# Nanobody mutations against a DUF1566 domain protein

The target is a DUF1566 domain-containing protein from Betaproteobacteria. The site under study is a patch of strands and adjoining loops, and the binder is a 122-residue nanobody (VHH).

Target sequence: MQQIQLPPLVEGEIYVGVIGDKNGDFHHVILLPGDNDAATWQAQVEWAKSIGGDLPTRVEQAMLWANHRDQFQKRAYWSNTSDDDPDYAGWAWCQTFAYGDQTYDEQYSEFRARAVRRLSI

Starting nanobody: AVQLQASGGGFVQPGGSLRLSCAASGFTDSLYLVGWFRQAPGKEREFVSAIAIRRGNRYYADSVKGRFTISRDNSKNTVYLQMNSLRAEDTATYYCAAPTDYAVEPEDYDYWGQGTQVTVSS

Predicted structure:
Amino acid sequence: MQQIQLPPLVEGEIYVGVIGDKNGDFHHVILLPGDNDAATWQAQVEWAKSIGGDLPTRVEQAMLWANHRDQFQKRAYWSNTSDDDPDYAGWAWCQTFAYGDQTYDEQYSEFRARAVRRLSI
Amino acid sequence: AVQLQASGGGFVQPGGSLRLSCAASGFTDSLYLVGWFRQAPGKEREFVSAIAIRRGNRYYADSVKGRFTISRDNSKNTVYLQMNSLRAEDTATYYCAAPTDYAVEPEDYDYWGQGTQVTVSS
Repeated sequence: MQQIQLPPLVEGEIYVGVIGDKNGDFHHVILLPGDNDAATWQAQVEWAKSIGGDLPTRVEQAMLWANHRDQFQKRAYWSNTSDDDPDYAGWAWCQTFAYGDQTYDEQYSEFRARAVRRLSI
Repeated sequence: AVQLQASGGGFVQPGGSLRLSCAASGFTDSLYLVGWFRQAPGKEREFVSAIAIRRGNRYYADSVKGRFTISRDNSKNTVYLQMNSLRAEDTATYYCAAPTDYAVEPEDYDYWGQGTQVTVSS
């Protein structure tokens, strides 16, 4: 059985897993420490960058819900995904950790965030 | 401020049906969810069901799945809980409530209506 080499982690980081994308590329996903109080989508994007990460993608949030929900409050958390549809301009996606589904809301709504970092394989 | 009013409770035999209503007024366009909770005497309030206002996603406690249906009438700012196949353990005061986030725990809900009594008895 072949096992992927785990990347080194710093204190407070949690290994989430490996995601393969539609182009055949793979990356490790690592959950960073910190759980930021509710803020607008743009503020959370900037906060995640300030701690060396990014907001999770919707795929990463699905993995976090499935395997790491104990690392989140039972609240909504912003993803890095805004909607480009003109009917939903100014909206972004979030993952609920109370219910486990993904939904979208206006970017000036205030939801929590956690950040991830990614390492290409 | 958001104001919520629950109604539609009553007495019903086991296996019967009731429909509860939650009328919302005030700044209702800012709501994320409307939820139903119930509390039997001597017990803690427990989550029953919720509906997301924008997308219409519906959530149910395991104890009511398949028997209760939550729905919404946007033209009247009213949320409904259709309760079918009622059982004695469904006897409780039912409350509608709204949180500031997609929450499930009662302490995370900011706006609460007055309760409506549901009694399921032979």

On the target, the strands contribute Ala76, Trp91, Thr96, Asp101 and the run from Thr103 to Glu106, while the loops add Lys74, Arg75, Ala98, Tyr99, Tyr108 and Phe111. Numbering is sequential along each chain and follows no antibody scheme.

All structures and binding outcomes here are computational estimates, and none has been measured. Each candidate carries one mutation and is compared with its parent, the best design up to that point. The first parent is the starting nanobody, which has no reliable modelled position on the target and so offers no contacts for comparison.

## The CDR3 and CDR2 surfaces

The Thr100→Trp mutation in CDR3 seems to do nothing for predicted binding. The new tryptophan finds no consistent partner on the target, so its large ring probably adds little buried surface. Thr100 stays.

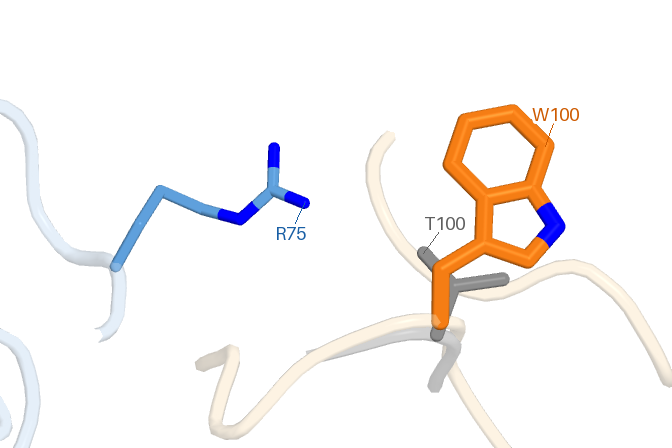
Thr100→Trp beside target Arg75, with the old side chain in gray, the new one in orange and the target's residues in blue. The close-ups each come from a single predicted structure, whose polar contacts are dashed; a bond that most other predictions lack is treated as absent in the text.

For the Asn57→Asp candidate in CDR2, the predicted strength of binding shrinks. Neither it nor its parent can be placed with confidence, so contacts cannot explain the loss. Aspartate keeps the shape of asparagine but trades a hydrogen-bond donor for a negative charge, which may suit a site with several acidic residues poorly.

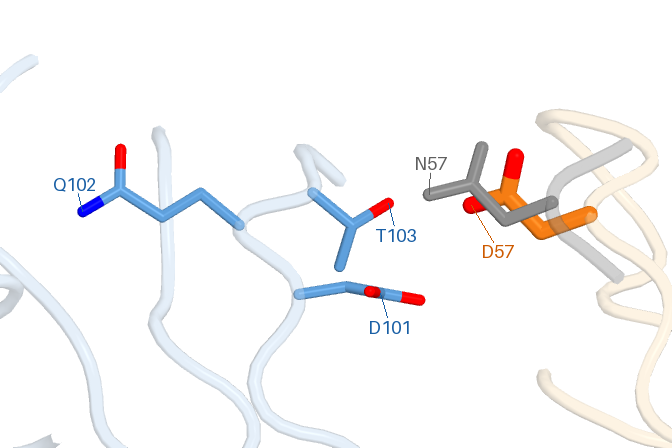
Asn57→Asp with target Asp101, Gln102 and Thr103.

Following Arg55→Gly, also in CDR2, the modelled complex shows impaired binding, and its geometry remains uncertain. Glycine removes the whole side chain and loosens the backbone, and either effect could be responsible.

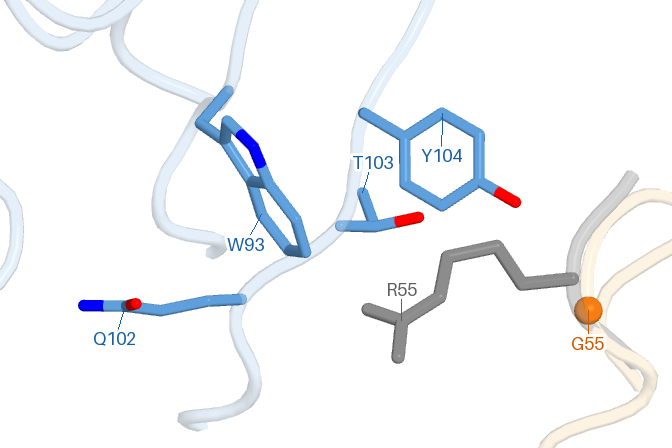
Arg55→Gly with target Trp93, Gln102, Thr103 and Tyr104.

Arg54→Gln, one position earlier, is a probable impairment in the predictions. Glutamine is polar but shorter than arginine and uncharged. Losing a positive charge near an acidic surface is a plausible cause, though there is no dependable structure to check it against.

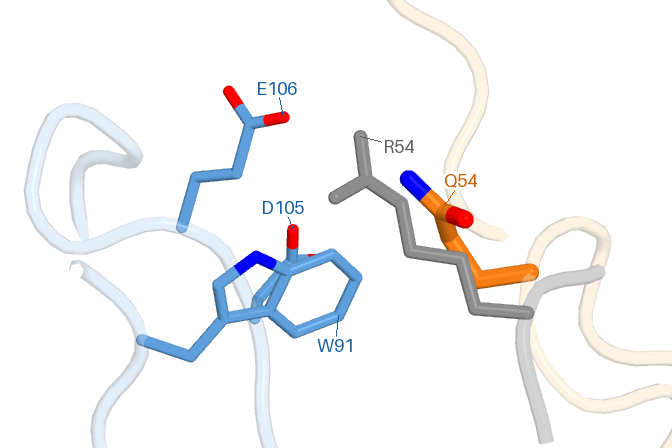
Arg54→Gln with target Trp91, Asp105 and Glu106.

The Asp101→Glu mutation in the binder's CDR3 seems to leave computed binding where it was. The glutamate lies against target Arg75 and forms a salt bridge with it. Both side chains offer a carboxylate, and the extra reach apparently brings no advantage, so the aspartate is kept.

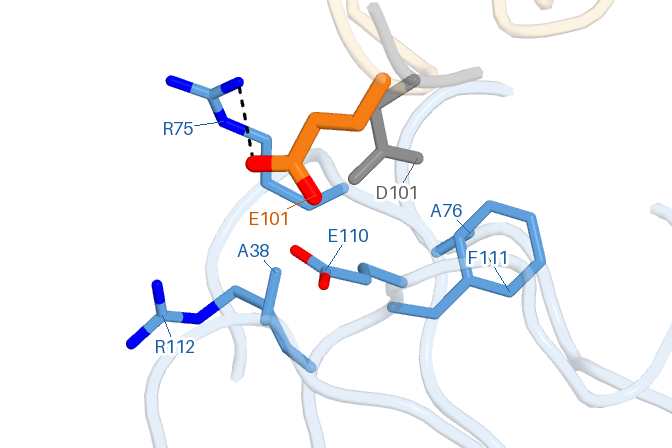
Binder Asp101→Glu among target residues including Arg75, Ala76 and Phe111.

For the Ala50→Val candidate in CDR2, the expected strength of binding falls. Valine adds branched bulk next to the backbone, where there may be room only for a methyl group, but the candidate's placement is too uncertain to show a clash.

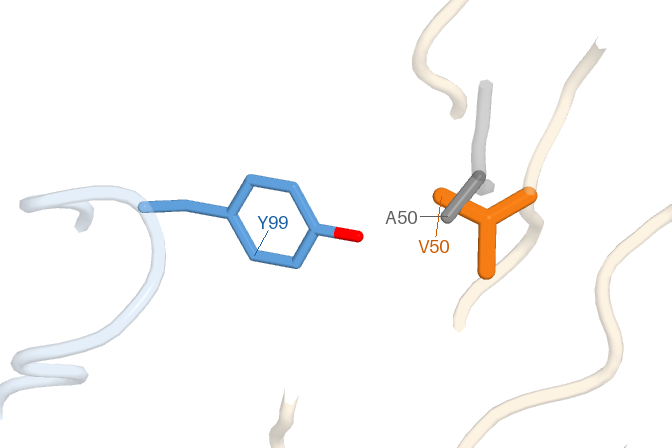
Ala50→Val with target Tyr99.

Following Tyr59→Lys in CDR2, the complex is predicted to bind less well, again without a trustworthy arrangement of the two chains. A flexible, charged lysine is probably a poor substitute for a flat ring with a hydroxyl. The starting nanobody is still the parent.

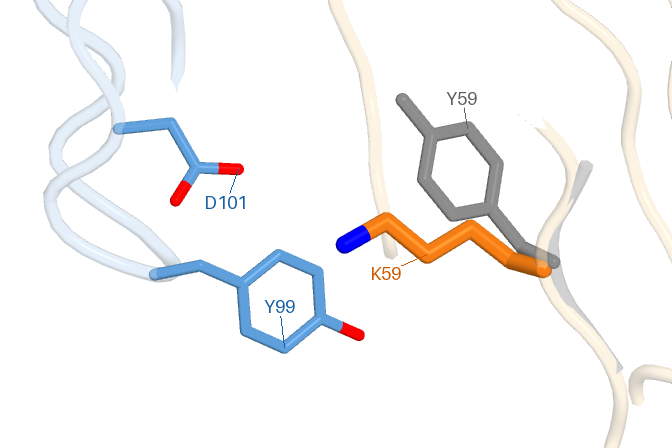
Tyr59→Lys with target Tyr99 and Asp101, the old binder superimposed on the new pose.

Glu105→Asp in the binder's CDR3 is a probable improvement in computed binding. The nanobody now takes a defined position, in which its Asp105 only grazes target Lys74. So slight a contact hardly explains the gain, and the shorter side chain may act through the shape of the loop. This candidate becomes the parent.

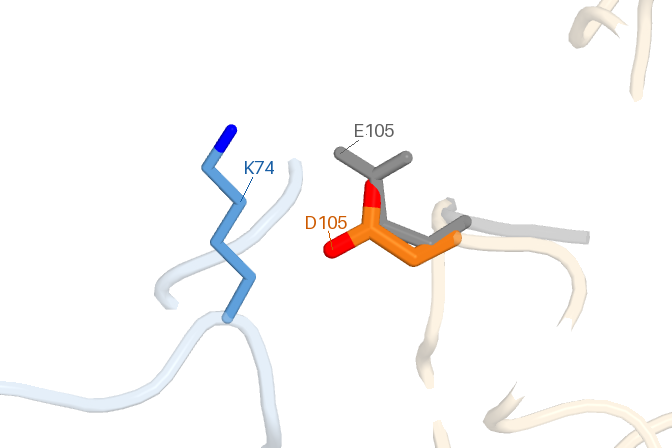
Binder Glu105→Asp with target Lys74.

## The target strand around Thr103

On this parent, the Arg55→Leu mutation seems to hurt predicted binding badly. The arginine hydrogen-bonds to the backbone of target Gln102 and rests against Thr103 and Tyr104, whereas the leucine candidate has no well-defined binding mode. A leucine side chain cannot donate that bond, which suggests that this parent leans on the polar attachment to the strand.

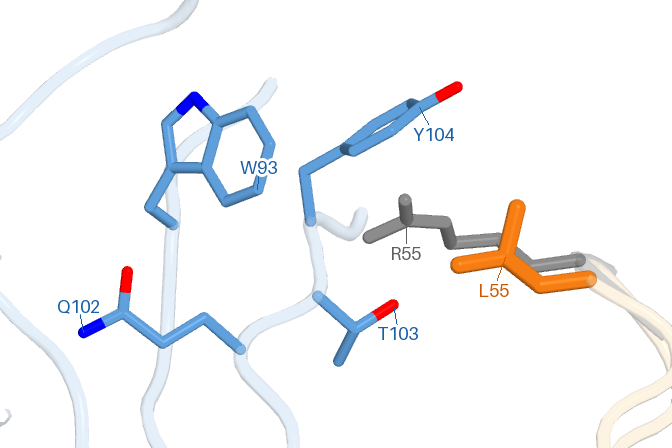
Arg55→Leu with target Trp93, Gln102, Thr103 and Tyr104.

For the Tyr102→Ile candidate in CDR3, the modelled strength of binding shrinks sharply. In the parent, the tyrosine ring nestles among target Ala76, Thr96, Thr103 and Phe111, and the residue hydrogen-bonds to target Asp105. With isoleucine, the nanobody can no longer be placed reliably. Hydrophobicity alone appears insufficient here, since isoleucine lacks the ring's breadth and its polar tip. Tyr102 stays.

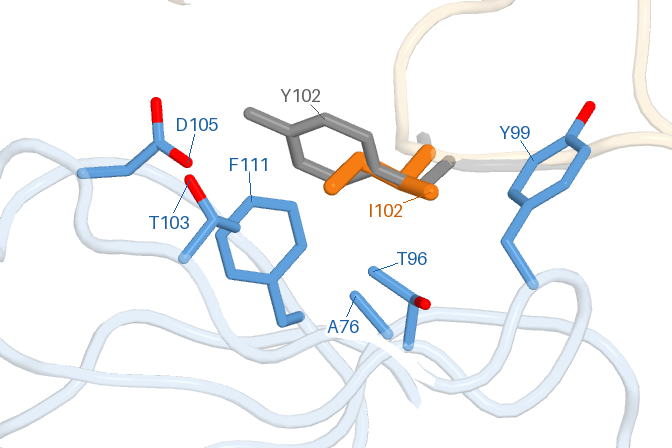
Tyr102→Ile, superimposed on the parent's pose, with target Ala76, Thr96, Tyr99, Thr103, Asp105 and Phe111.

## CDR1 and the target surface from Tyr99 to Glu106

Following Leu31→Asn in CDR1, the complex shows improved predicted binding. Neither side chain holds a stable contact with the target, and the differences appear elsewhere. Binder Arg55 gains a hydrogen bond to the backbone of target Tyr104 and stops resting on Thr103. Binder Arg54 loses its packing against target Trp91 and its salt bridge with target Asp105, while binder Asp29 comes close to the like charge of target Glu106.

Several of these shifts look unfavorable, so the contacts do not readily account for the gain. A polar residue may simply suit this position better than a leucine with nothing on the target to cover it. The new parent is Leu31→Asn/Glu105→Asp.

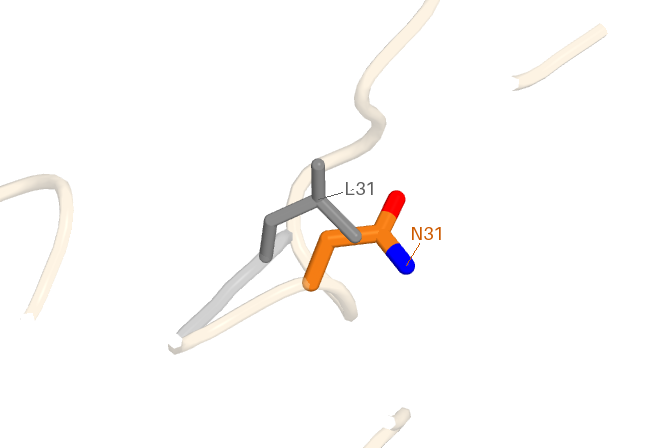
Leu31→Asn, with no target residue near enough to be drawn.

Leu33→Phe, also in CDR1, is a probable large impairment in the predictions. The leucine sits against target Tyr99, and the phenylalanine candidate has no dependable position. An aromatic pair can be favorable, but the space beside this tyrosine probably cannot take a larger, rigid ring. Leu33 is kept.

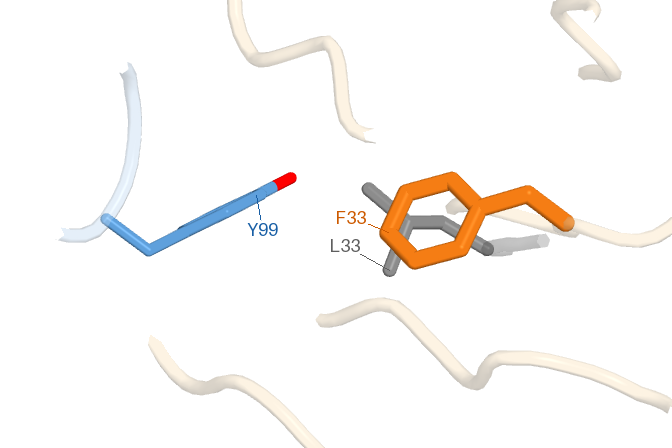
Leu33→Phe with target Tyr99.

The Arg54→Gln mutation, now made on the doubly mutated parent, again seems to hurt computed binding. The arginine makes only marginal contact with target Asp105, and the glutamine has no persistent partner. Hydrogen bonds also disappear elsewhere, between binder Tyr102 and target Asp105 and between binder Tyr109 and target Tyr99. Arg54 may help orient the nanobody through longer-range attraction to the target's acidic residues, which would fit the loss on both parents.

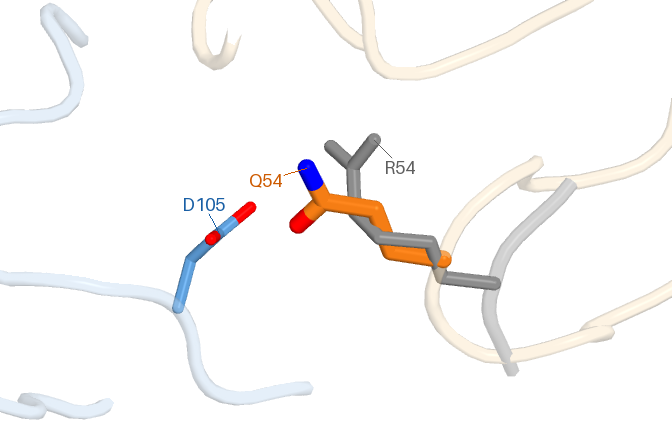
Arg54→Gln with target Asp105.

## Within the CDR3 loop

For the binder's Val104→Leu candidate, the expected strength of binding drops steeply. Valine fits against target Lys74, Ala98 and Tyr99, while leucine leaves the complex without a credible geometry. Both are hydrophobic, so shape is the likely cause: leucine is longer and branches farther from the backbone, and may overfill the space between these target loops. The valine stays.

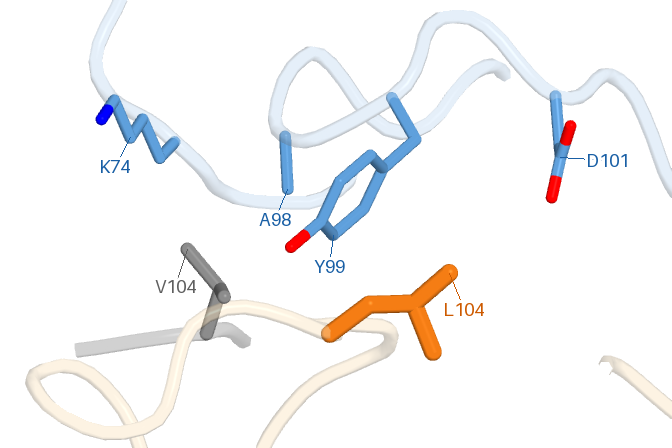
Val104→Leu with target Lys74, Ala98, Tyr99 and Asp101.

Following Pro99→Val near the start of CDR3, the complex shows greatly improved predicted binding. Neither residue engages the target consistently. Elsewhere, binder Asn31 gains a hydrogen bond to target Asp105, while binder Tyr32 gives up its packing against target Asp105 and Phe111 and its hydrogen bond to Ser109.

The effect is presumably indirect. Proline restricts the backbone and lacks an amide hydrogen, so valine may let CDR3 and the neighboring CDR1 settle differently. The mutation is carried forward, making the parent Leu31→Asn/Pro99→Val/Glu105→Asp.

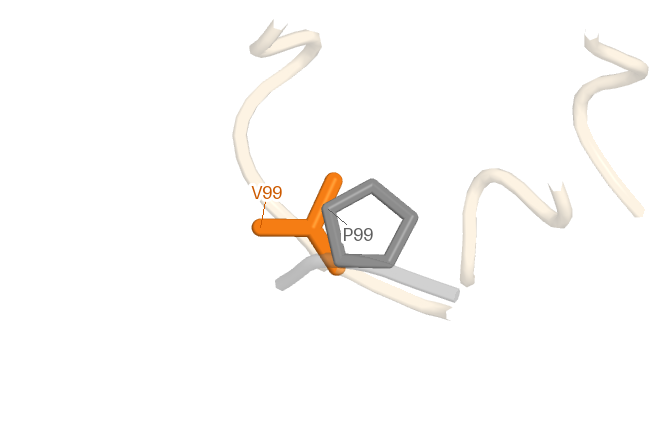
Pro99→Val, with no target residue close enough to appear.

## CDR2 at target Trp91 and Tyr104

Arg55→Leu on this parent is a probable wash for predicted binding. The arginine now lies against target Trp91 and Tyr104 and hydrogen-bonds to Tyr104. Leucine keeps the packing without the bond, and binder Arg54 gains contact with Trp91.

The same mutation is very costly on the Glu105→Asp parent, where Arg55 bonds to the backbone of target Gln102. Here its role seems to be mostly nonpolar contact with aromatic rings, and a better-seated interface may also absorb the change more easily. With no gain, the parent is unchanged.

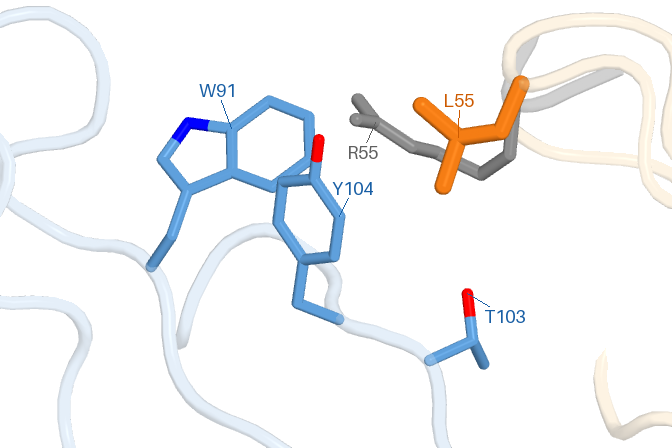
Arg55→Leu with target Trp91, Thr103 and Tyr104.

The Arg55→Lys mutation seems to make no difference to modelled binding. Like arginine, lysine lies against target Trp91 and Tyr104, and its hydrogen bond goes to the Tyr104 backbone. Arginine, lysine and leucine all offer a stretch of hydrocarbon, which is probably what matters in this setting. Arg55 is retained.

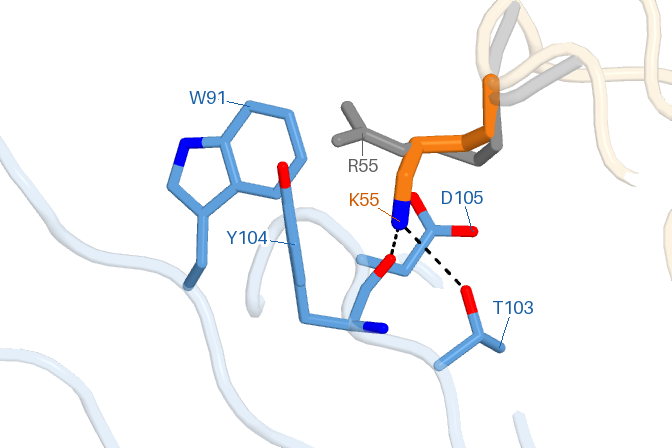
Arg55→Lys with target Trp91, Thr103, Tyr104 and Asp105.

## The whole interface

The best design of the series is Leu31→Asn/Pro99→Val/Glu105→Asp. It ranks far above the start in predicted binding, and its interface is modelled with confidence.

Final sequence: AVQLQASGGGFVQPGGSLRLSCAASGFTDSNYLVGWFRQAPGKEREFVSAIAIRRGNRYYADSVKGRFTISRDNSKNTVYLQMNSLRAEDTATYYCAAVTDYAVDPEDYDYWGQGTQVTVSS

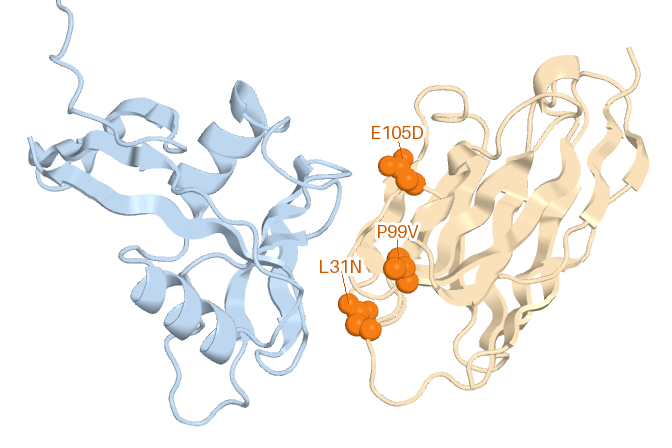
The final complex, with the target in pale blue, the binder in pale orange and the side chains that differ from the start as orange spheres.

The predictions favor a binder that surrounds target Tyr99 with closely fitted side chains. Binder Leu33, Tyr59, Val104 and framework Phe47 all lie against it, while Tyr109 and the Ala103 backbone hydrogen-bond to it. Binder Tyr102 supplies a broad aromatic ring for the patch formed by target Ala76, Thr96, Thr103 and Phe111.

Around this core, the models favor complementary polar groups. Binder Asp101 and Asp108 form salt bridges with target Arg75, and the former also pairs backbone to backbone with target Ala76. Binder Asn57 and Tyr59 hydrogen-bond to target Asp101, which may be why an acid at position 57 fares poorly. Arginine is preferred over glutamine at binder position 54. Position 55 accepts arginine, lysine or leucine against target Trp91 and Tyr104, although that tolerance is seen only in the final background.

The predictions also favor binder Asn31, Val99 and Asp105, despite their sparse direct contact with the target. They argue against extra bulk at binder positions 33, 50 and 104, against glycine at 55, and against giving up the tyrosines at 59 and 102.